Engineer: The target is an HPt domain-containing protein from Desulfovibrionaceae.

Target sequence: MTGTTTPPPAPSPSVDARPAINAEWLTRMQTEKSAFLGRLFEVFLQDEPARMEALATAVNTRDLKQVAYLAHSLKGAAATMAMERLRDACRGLEFAAKGEGNLGAWLAAVLREADLVFATIRDNIP

Starting binder: DNDIYVLLILAIKQYNGKLILKMDEKDVDEFADGFDDETKKKFKKLYKKFKKEYKKAAKANDKKKIDELSEKDSEELKKITAKN

Backbone model:
Amino acid sequence: MTGTTTPPPAPSPSVDARPAINAEWLTRMQTEKSAFLGRLFEVFLQDEPARMEALATAVNTRDLKQVAYLAHSLKGAAATMAMERLRDACRGLEFAAKGEGNLGAWLAAVLREADLVFATIRDNIP
Amino acid sequence: DNDIYVLLILAIKQYNGKLILKMDEKDVDEFADGFDDETKKKFKKLYKKFKKEYKKAAKANDKKKIDELSEKDSEELKKITAKN
Repeated sequence: MTGTTTPPPAPSPSVDARPAINAEWLTRMQTEKSAFLGRLFEVFLQDEPARMEALATAVNTRDLKQVAYLAHSLKGAAATMAMERLRDACRGLEFAAKGEGNLGAWLAAVLREADLVFATIRDNIP
Repeated sequence: DNDIYVLLILAIKQYNGKLILKMDEKDVDEFADGFDDETKKKFKKLYKKFKKEYKKAAKANDKKKIDELSEKDSEELKKITAKN
């Protein structure tokens, strides 16, 4: 696989020091618009587990168009809510789907980061 | 307030209007706290219109219409902030 494009490297085992949700963003939202944040987190918790299952299925069946589509959508959701680590993992998976990167490694990263986000949200739901 | 409005617009596109469906009028009033009275009135009117549109499209399971609505409604919301 030595074409003219270079896929991104598989996720490094290096520690990412950032929290699952940007701390300054989360504190501000909890202070200024906590009811809105609660509604937004409810939709995230309700919708995203099914998207994770669909994403895993698309990777397992090598449906690259669907992988790219779902990873792109999740990247947008993560960006919207300052989930910087999850956003980056989704970007990596989207790029891997478009450029023959390591789908399995990037899916594992996305699932790990999503689980961390779910836990963080459940600890911070008013 | 303006960055929270941008967040709403982005969330509408991301979740295909499901956030609008989950919000009620009390939530909308709290969200719009800090808007001038005219902008708040326009926003509440658009919220009611959007909620009706998304309810109909979601009931019909019309994914194509939901995608079209998400883009259209996001653009309509941007016009309120651009004019004010």

Analyst: All structures and binding effects here are computed, not measured.

Engineer: What happens when the binder changes aspartate 1 to lysine, tyrosine 15 to lysine, methionine 23 to tyrosine and glutamate 30 to tryptophan?

Analyst: This is predicted to be severely damaging, so the starting binder remains the template, our best design so far. No reliable bound arrangement emerges. Losing Tyr15, which lies against target Val43, Phe44 and Met81 and hydrogen-bonds to Glu48, may contribute.

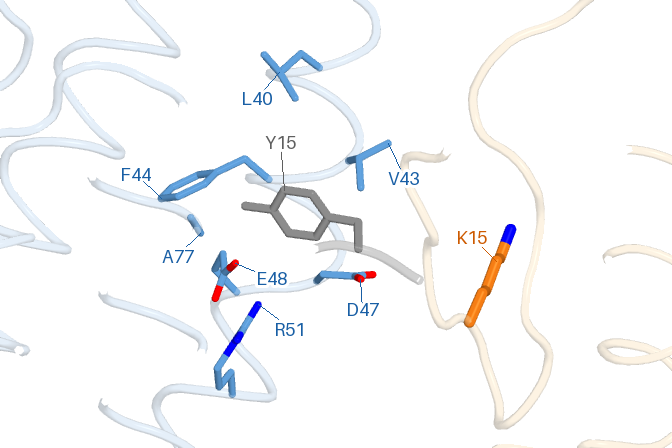
Tyrosine 15 to lysine overlaid on the template's pose, with the old side chain gray, the new orange, and target residues including Val43 and Glu48 blue. Only one of the repeated predictions is pictured each time, with dashes for its possible hydrogen bonds; only those that persist from model to model count as bonds in the text.

Engineer: And leucine 10 to alanine, alanine 11 to valine, leucine 19 to valine and tyrosine 54 to phenylalanine?

Analyst: They are predicted to improve binding, and all enter the template. In the first helix, Val11 rests against target Leu40, which alanine only grazed. In the second, Val19 keeps target Phe36 and Leu40 while exchanging Arg39 for Val43. The valines may fit this hydrophobic patch better, though neither is isolated. Position 10 still just brushes target Thr80, and 54 makes no lasting contact.

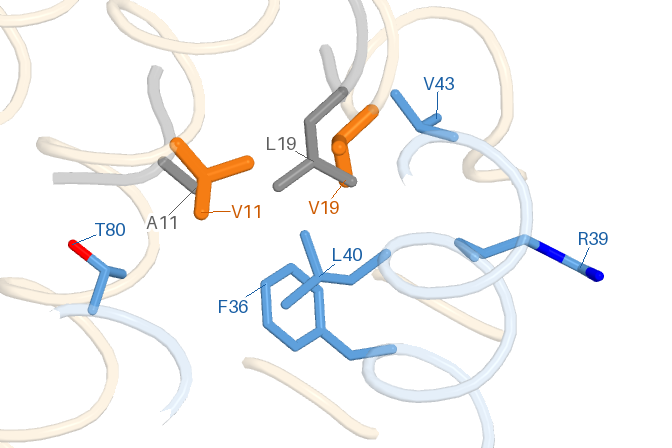
Leucine 19 to valine and alanine 11 to valine, with target Phe36, Leu40 and Val43.

Engineer: What about tyrosine 15 to histidine and glutamate 30 to tryptophan?

Analyst: The pair is predicted to impair binding greatly, leaving the binder's placement uncertain. Glu30, in the third helix, hydrogen-bonds to the backbone of target Ser34, Ala35 and Phe36. A carboxylate suits the exposed amides at such a helix start, a role tryptophan probably cannot fill.

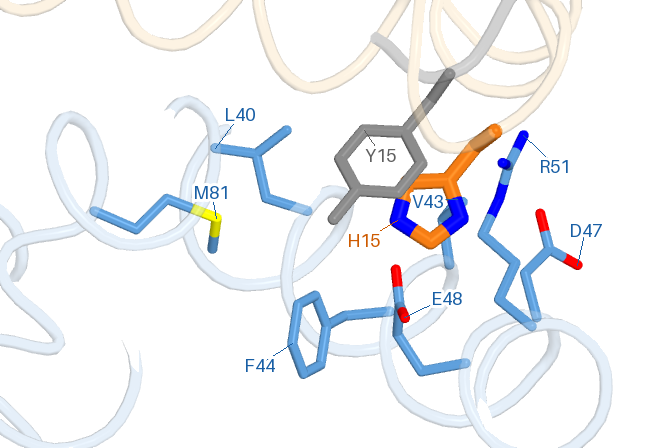
Tyrosine 15 to histidine, with target Val43, Glu48 and Met81.

Engineer: Aspartate 3 to glutamate with methionine 23 to phenylalanine?

Analyst: Though conservative, these are predicted to be highly damaging, and no dependable complex forms. Asp3 makes a salt bridge with target Arg28, and loop residue Met23 touches target Phe36. Either site may lack room for more bulk.

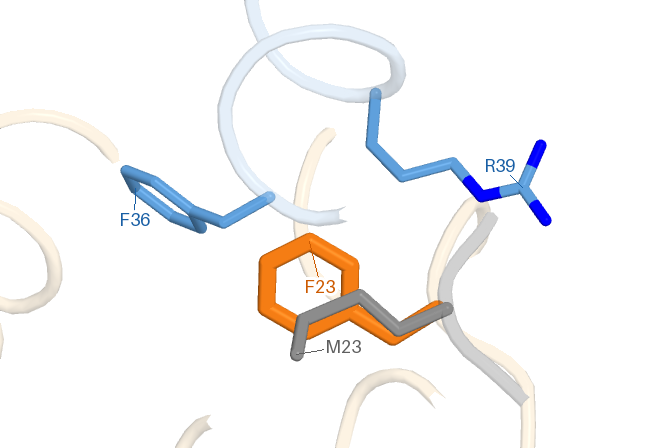
Methionine 23 to phenylalanine, with target Phe36 and Arg39.

Engineer: How about glutamine 14 to phenylalanine, lysine 22 to leucine, phenylalanine 31 to valine and aspartate 33 to tryptophan?

Analyst: Binding is predicted to be sharply impaired, with no trustworthy pose. The replacements remove side chains that hydrogen-bond to target Gly76, Thr80 and Gln46, plus the ring against target Phe36. Their effects cannot be separated.

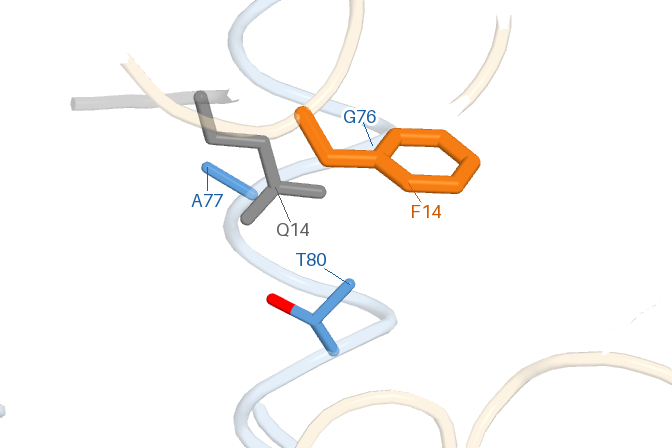
Glutamine 14 to phenylalanine, with target Gly76, Ala77 and Thr80.

Engineer: Isoleucine 4 to leucine, leucine 8 to glutamine, lysine 22 to glutamate and glutamate 30 to serine?

Analyst: This variant is predicted to be very damaging, and its position is unresolved. Plausibly, Gln8 is too polar for target Phe36, while Glu22 is repelled by target Glu42.

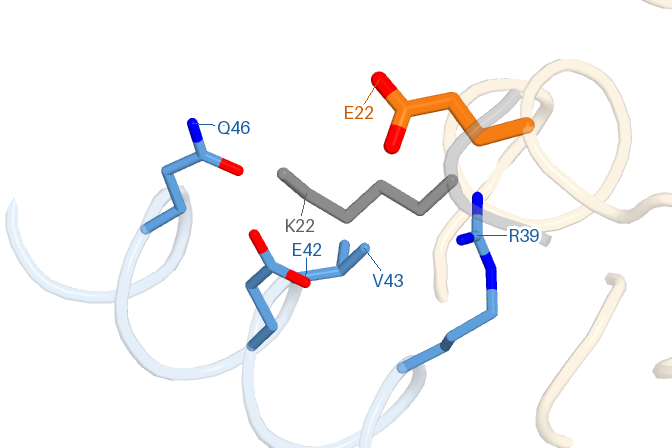
Lysine 22 to glutamate, with target Arg39, Glu42 and Gln46.

Engineer: What of leucine 7 to tyrosine, valine 19 to isoleucine, lysine 22 to tyrosine and glutamate 30 to valine?

Analyst: Together they are predicted to impair binding severely. Leu7 nestles among target Met29, Phe36 and Thr80, where tyrosine might be too large, but there is no reliable structure to confirm that.

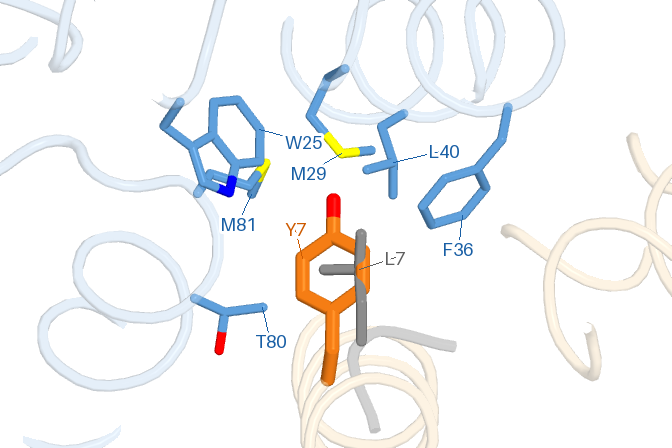
Leucine 7 to tyrosine, with target Met29, Phe36 and Thr80.

Engineer: Leucine 8 to arginine, tyrosine 15 to phenylalanine, lysine 22 to leucine and phenylalanine 31 to isoleucine?

Analyst: Heavy damage is predicted, without a settled pose. Phe15 lacks the hydroxyl that bonds to target Glu48, and Arg8 could bring charge against target Phe36. Either might matter.

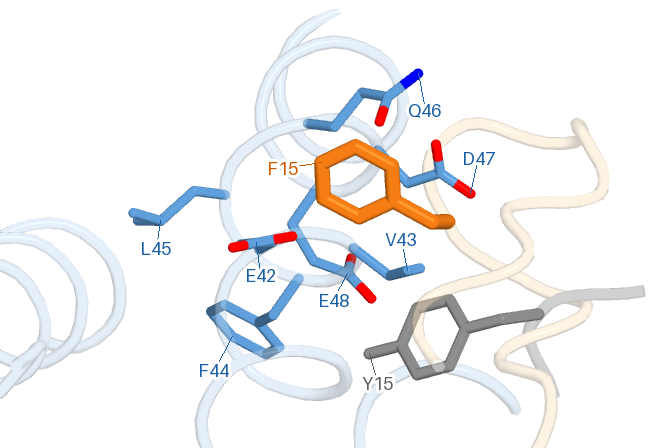
Tyrosine 15 to phenylalanine overlaid on the template's pose, with target Val43 and Glu48.

Engineer: And aspartate 24 to serine with glutamate 30 to tyrosine?

Analyst: That is predicted to be strongly damaging. Tyr30 touches target Lys33 but loses glutamate's backbone hydrogen bonds. This seems the likelier cause, since Ser24 gives up only a faint contact with target Arg39.

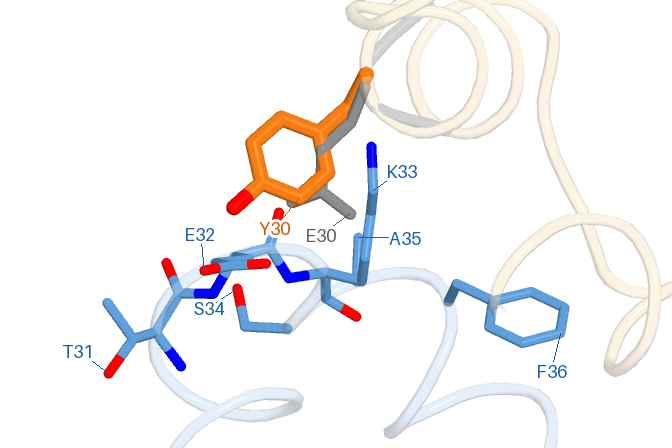
Glutamate 30 to tyrosine, with target Lys33, Ser34 and Ala35.

Engineer: What if glutamate 30 to tyrosine accompanies glutamine 14 to leucine?

Analyst: It is predicted to impair binding, though less drastically. Tyr30 now bonds to the backbone of target Glu32, still missing the helix start. Leu14 lies against target Ala77 and Thr80 without glutamine's hydrogen bonds.

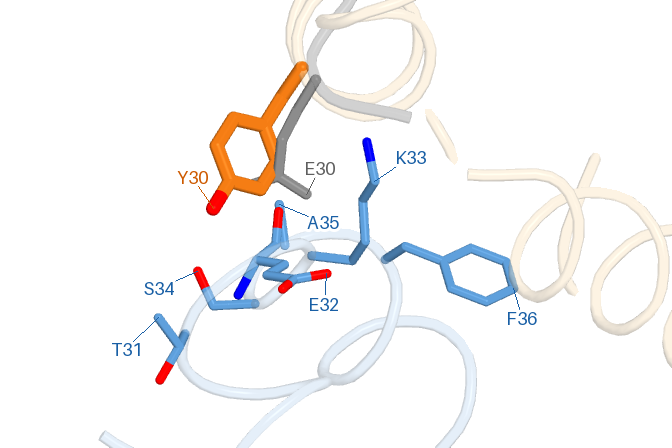
Glutamate 30 to tyrosine, with target Glu32, Lys33 and Ala35.

Engineer: Aspartate 1 to proline and aspartate 33 to asparagine?

Analyst: These loop replacements are predicted to be tolerated, with essentially no change, and are not kept. Asp1 hardly reached target Arg28. Asn33 preserves the bond to target Lys33 through its own backbone, so the side chain probably matters little.

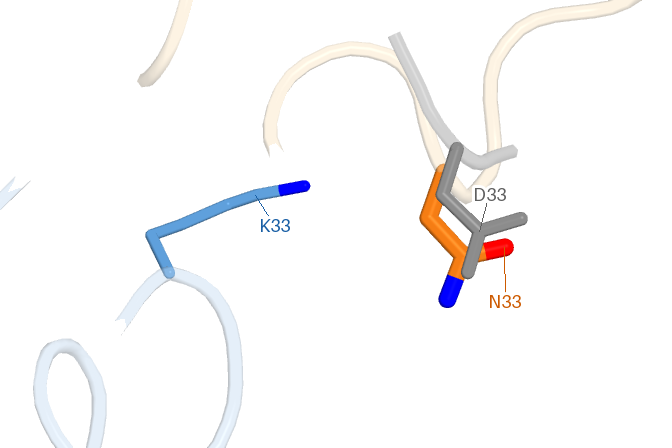
Aspartate 33 to asparagine, with target Lys33.

Engineer: How do leucine 7 to asparagine, lysine 18 to threonine, glutamate 30 to arginine and phenylalanine 31 to tyrosine fare?

Analyst: They are predicted to be severely damaging, yielding no credible complex. Lys18's salt bridge to target Asp47 and Leu7's hydrophobic bulk are removed, and Arg30's positive charge probably suits the target's helix start poorly.

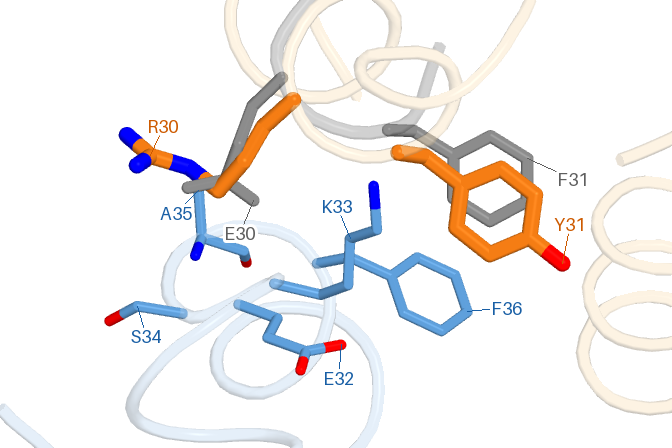
Glutamate 30 to arginine and phenylalanine 31 to tyrosine overlaid on the template's pose, with target Lys33 and Phe36.

Engineer: Aspartate 3 to threonine, glutamine 14 to leucine, aspartate 27 to phenylalanine and phenylalanine 31 to aspartate?

Analyst: A large impairment is predicted, with the placement unclear. Possible causes include losing the salt bridges to target Arg28 and Arg39, and putting a charge where a ring met target Phe36.

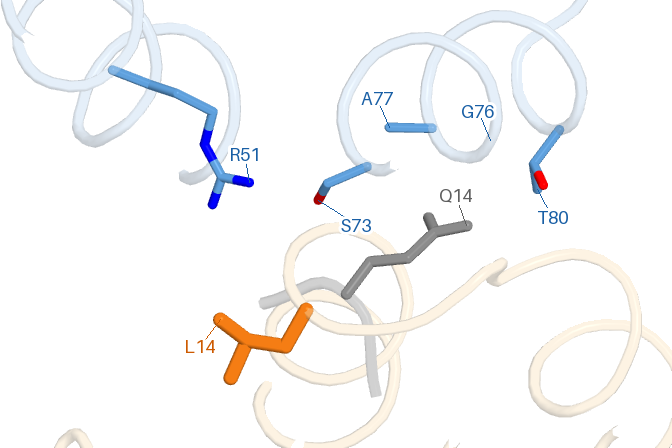
Glutamine 14 to leucine, with target Gly76, Ala77 and Thr80.

Engineer: What about leucine 8 to methionine and tyrosine 15 to leucine?

Analyst: The pair is predicted to be highly damaging. Met8 still meets target Phe36, but Leu15 retains only target Val43, losing Leu40, Asp47, Glu48 and Met81. Binder Gln14 also loses its hydrogen bonds. Tyrosine's reach and hydroxyl appear important.

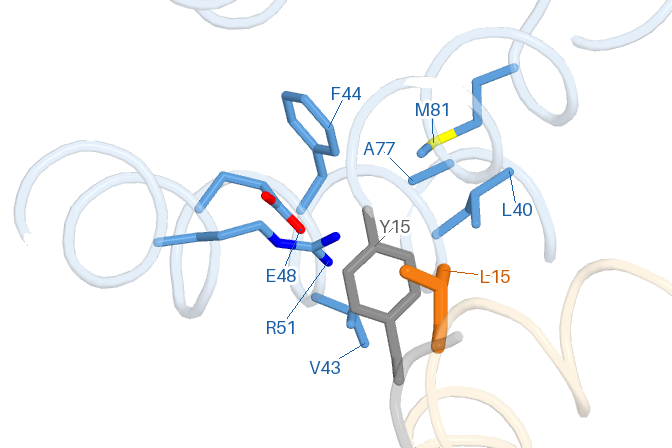
Tyrosine 15 to leucine, with target Val43, Glu48 and Met81.

Engineer: Lysine 22 to glutamate with glutamate 30 to aspartate?

Analyst: This is predicted to impair binding greatly. Glu22 loses the bond to target Gln46 and puts like charge near target Glu42. Asp30 merely skims target Lys33 and Ala35, apparently too short to bond with the backbone.

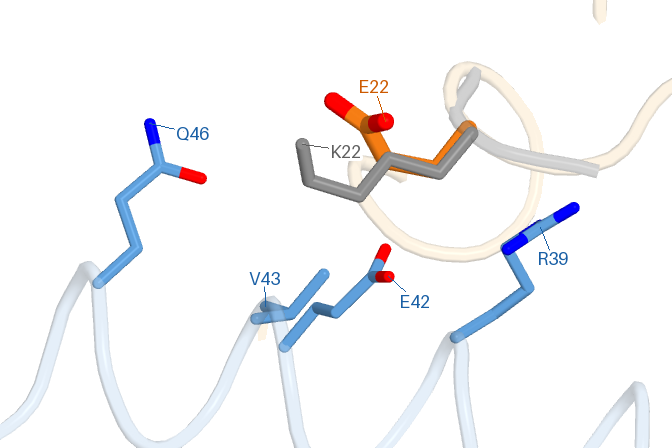
Lysine 22 to glutamate, with target Glu42 and Gln46.

Engineer: Aspartate 1 to leucine, tyrosine 15 to leucine, valine 19 to isoleucine and aspartate 24 to glutamine?

Analyst: The variant is predicted to be very damaging. Leu15 again holds only target Val43, while Ile19 trades that residue for target Arg39. Positions 1 and 24 remain marginal, so suspicion returns to the missing tyrosine.

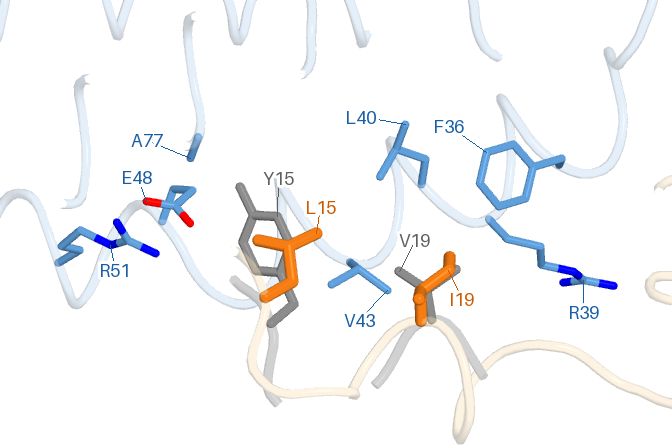
Tyrosine 15 to leucine and valine 19 to isoleucine, with target Arg39, Leu40 and Val43.

Engineer: And lysine 18 to leucine, aspartate 27 to lysine, glutamate 30 to histidine and aspartate 33 to glutamate?

Analyst: Predicted binding is severely impaired, and no pose is convincing. Leu18 cannot form the salt bridge to target Asp47, and Lys27 may repel target Arg39, aspartate's former partner.

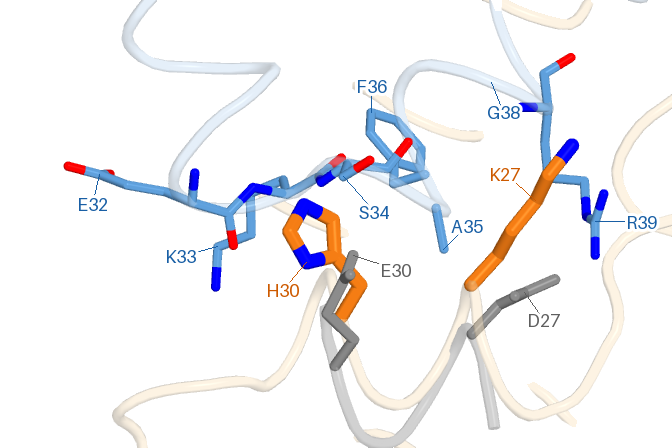
Glutamate 30 to histidine and aspartate 27 to lysine overlaid on the template's pose, with target Ala35 and Arg39.

Engineer: Leucine 8 to methionine with glutamate 30 to glutamine?

Analyst: This is predicted to be advantageous, and both join the template. Met8 keeps target Phe36. Gln30 bonds to the backbone of target Ser34 and Ala35, loses the bonds to Lys33 and Phe36, and adds one to Ser34's side chain. Length and hydrogen bonding may therefore matter more than charge. Binder Ala10, Val19 and Asp27 also gain packing, but neither replacement can take sole credit.

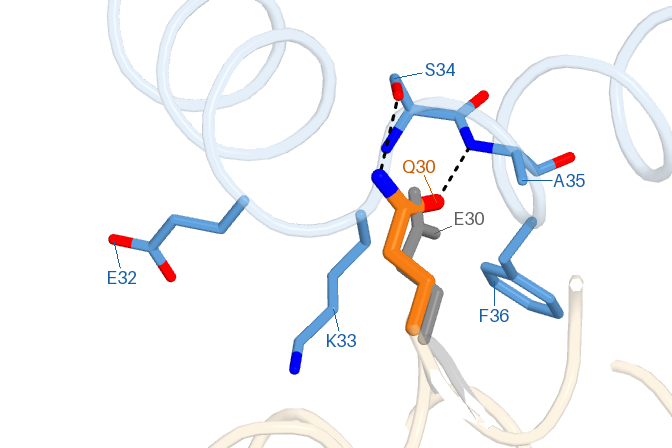
Glutamate 30 to glutamine, with target Lys33, Ser34 and Ala35.

Engineer: Leucine 21 to isoleucine and lysine 42 to glutamate?

Analyst: They are predicted to impair binding. Neither binder position steadily touches the target before or after, so the contacts do not explain it.

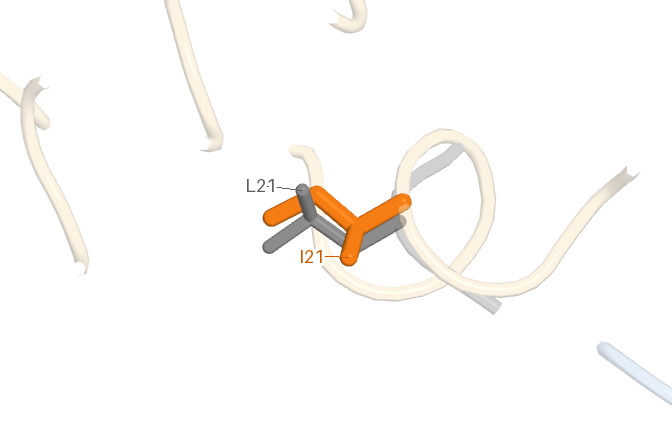
Leucine 21 to isoleucine, with no target residue near enough to draw.

Engineer: Which design is best overall?

Analyst: The current template, predicted to bind far better than the start, with a confidently modelled interface. It carries Met8, Ala10, Val11, Val19, Gln30 and Phe54.

Final binder: DNDIYVLMIAVIKQYNGKVILKMDEKDVDQFADGFDDETKKKFKKLYKKFKKEFKKAAKANDKKKIDELSEKDSEELKKITAKN

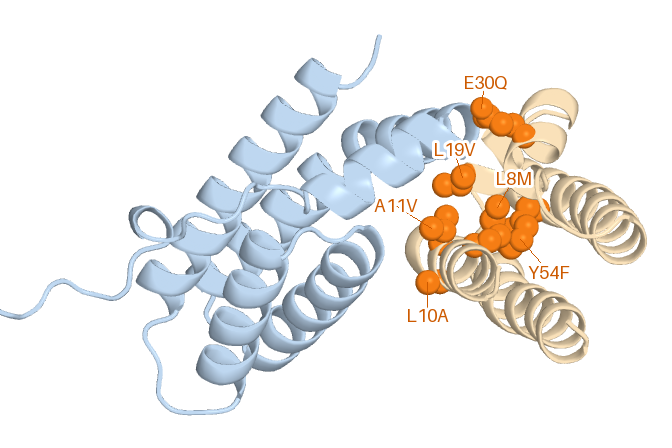
The final complex, with the target pale blue, the binder pale orange and changed side chains as orange spheres.

Engineer: What does this target want from a binder?

Analyst: The predictions favor hydrophobic side chains at binder positions 7, 8, 11, 19, 23 and 31 around target Phe36, with the valines also covering target Leu40. They favor tyrosine at 15, reaching target Glu48, and glutamine or glutamate at 30, bonding to the helix start at target Ser34. Binder Asp3, Lys18 and Asp27 pair with target Arg28, Asp47 and Arg39 respectively, while binder Lys22 sits beside target Glu42.

Because replacements come in groups, individual rules remain inferences. Still, the predictions argue against replacing Tyr15, placing short or aromatic side chains at 30, making the hydrophobic core polar, or reversing the charge at 22 or 27.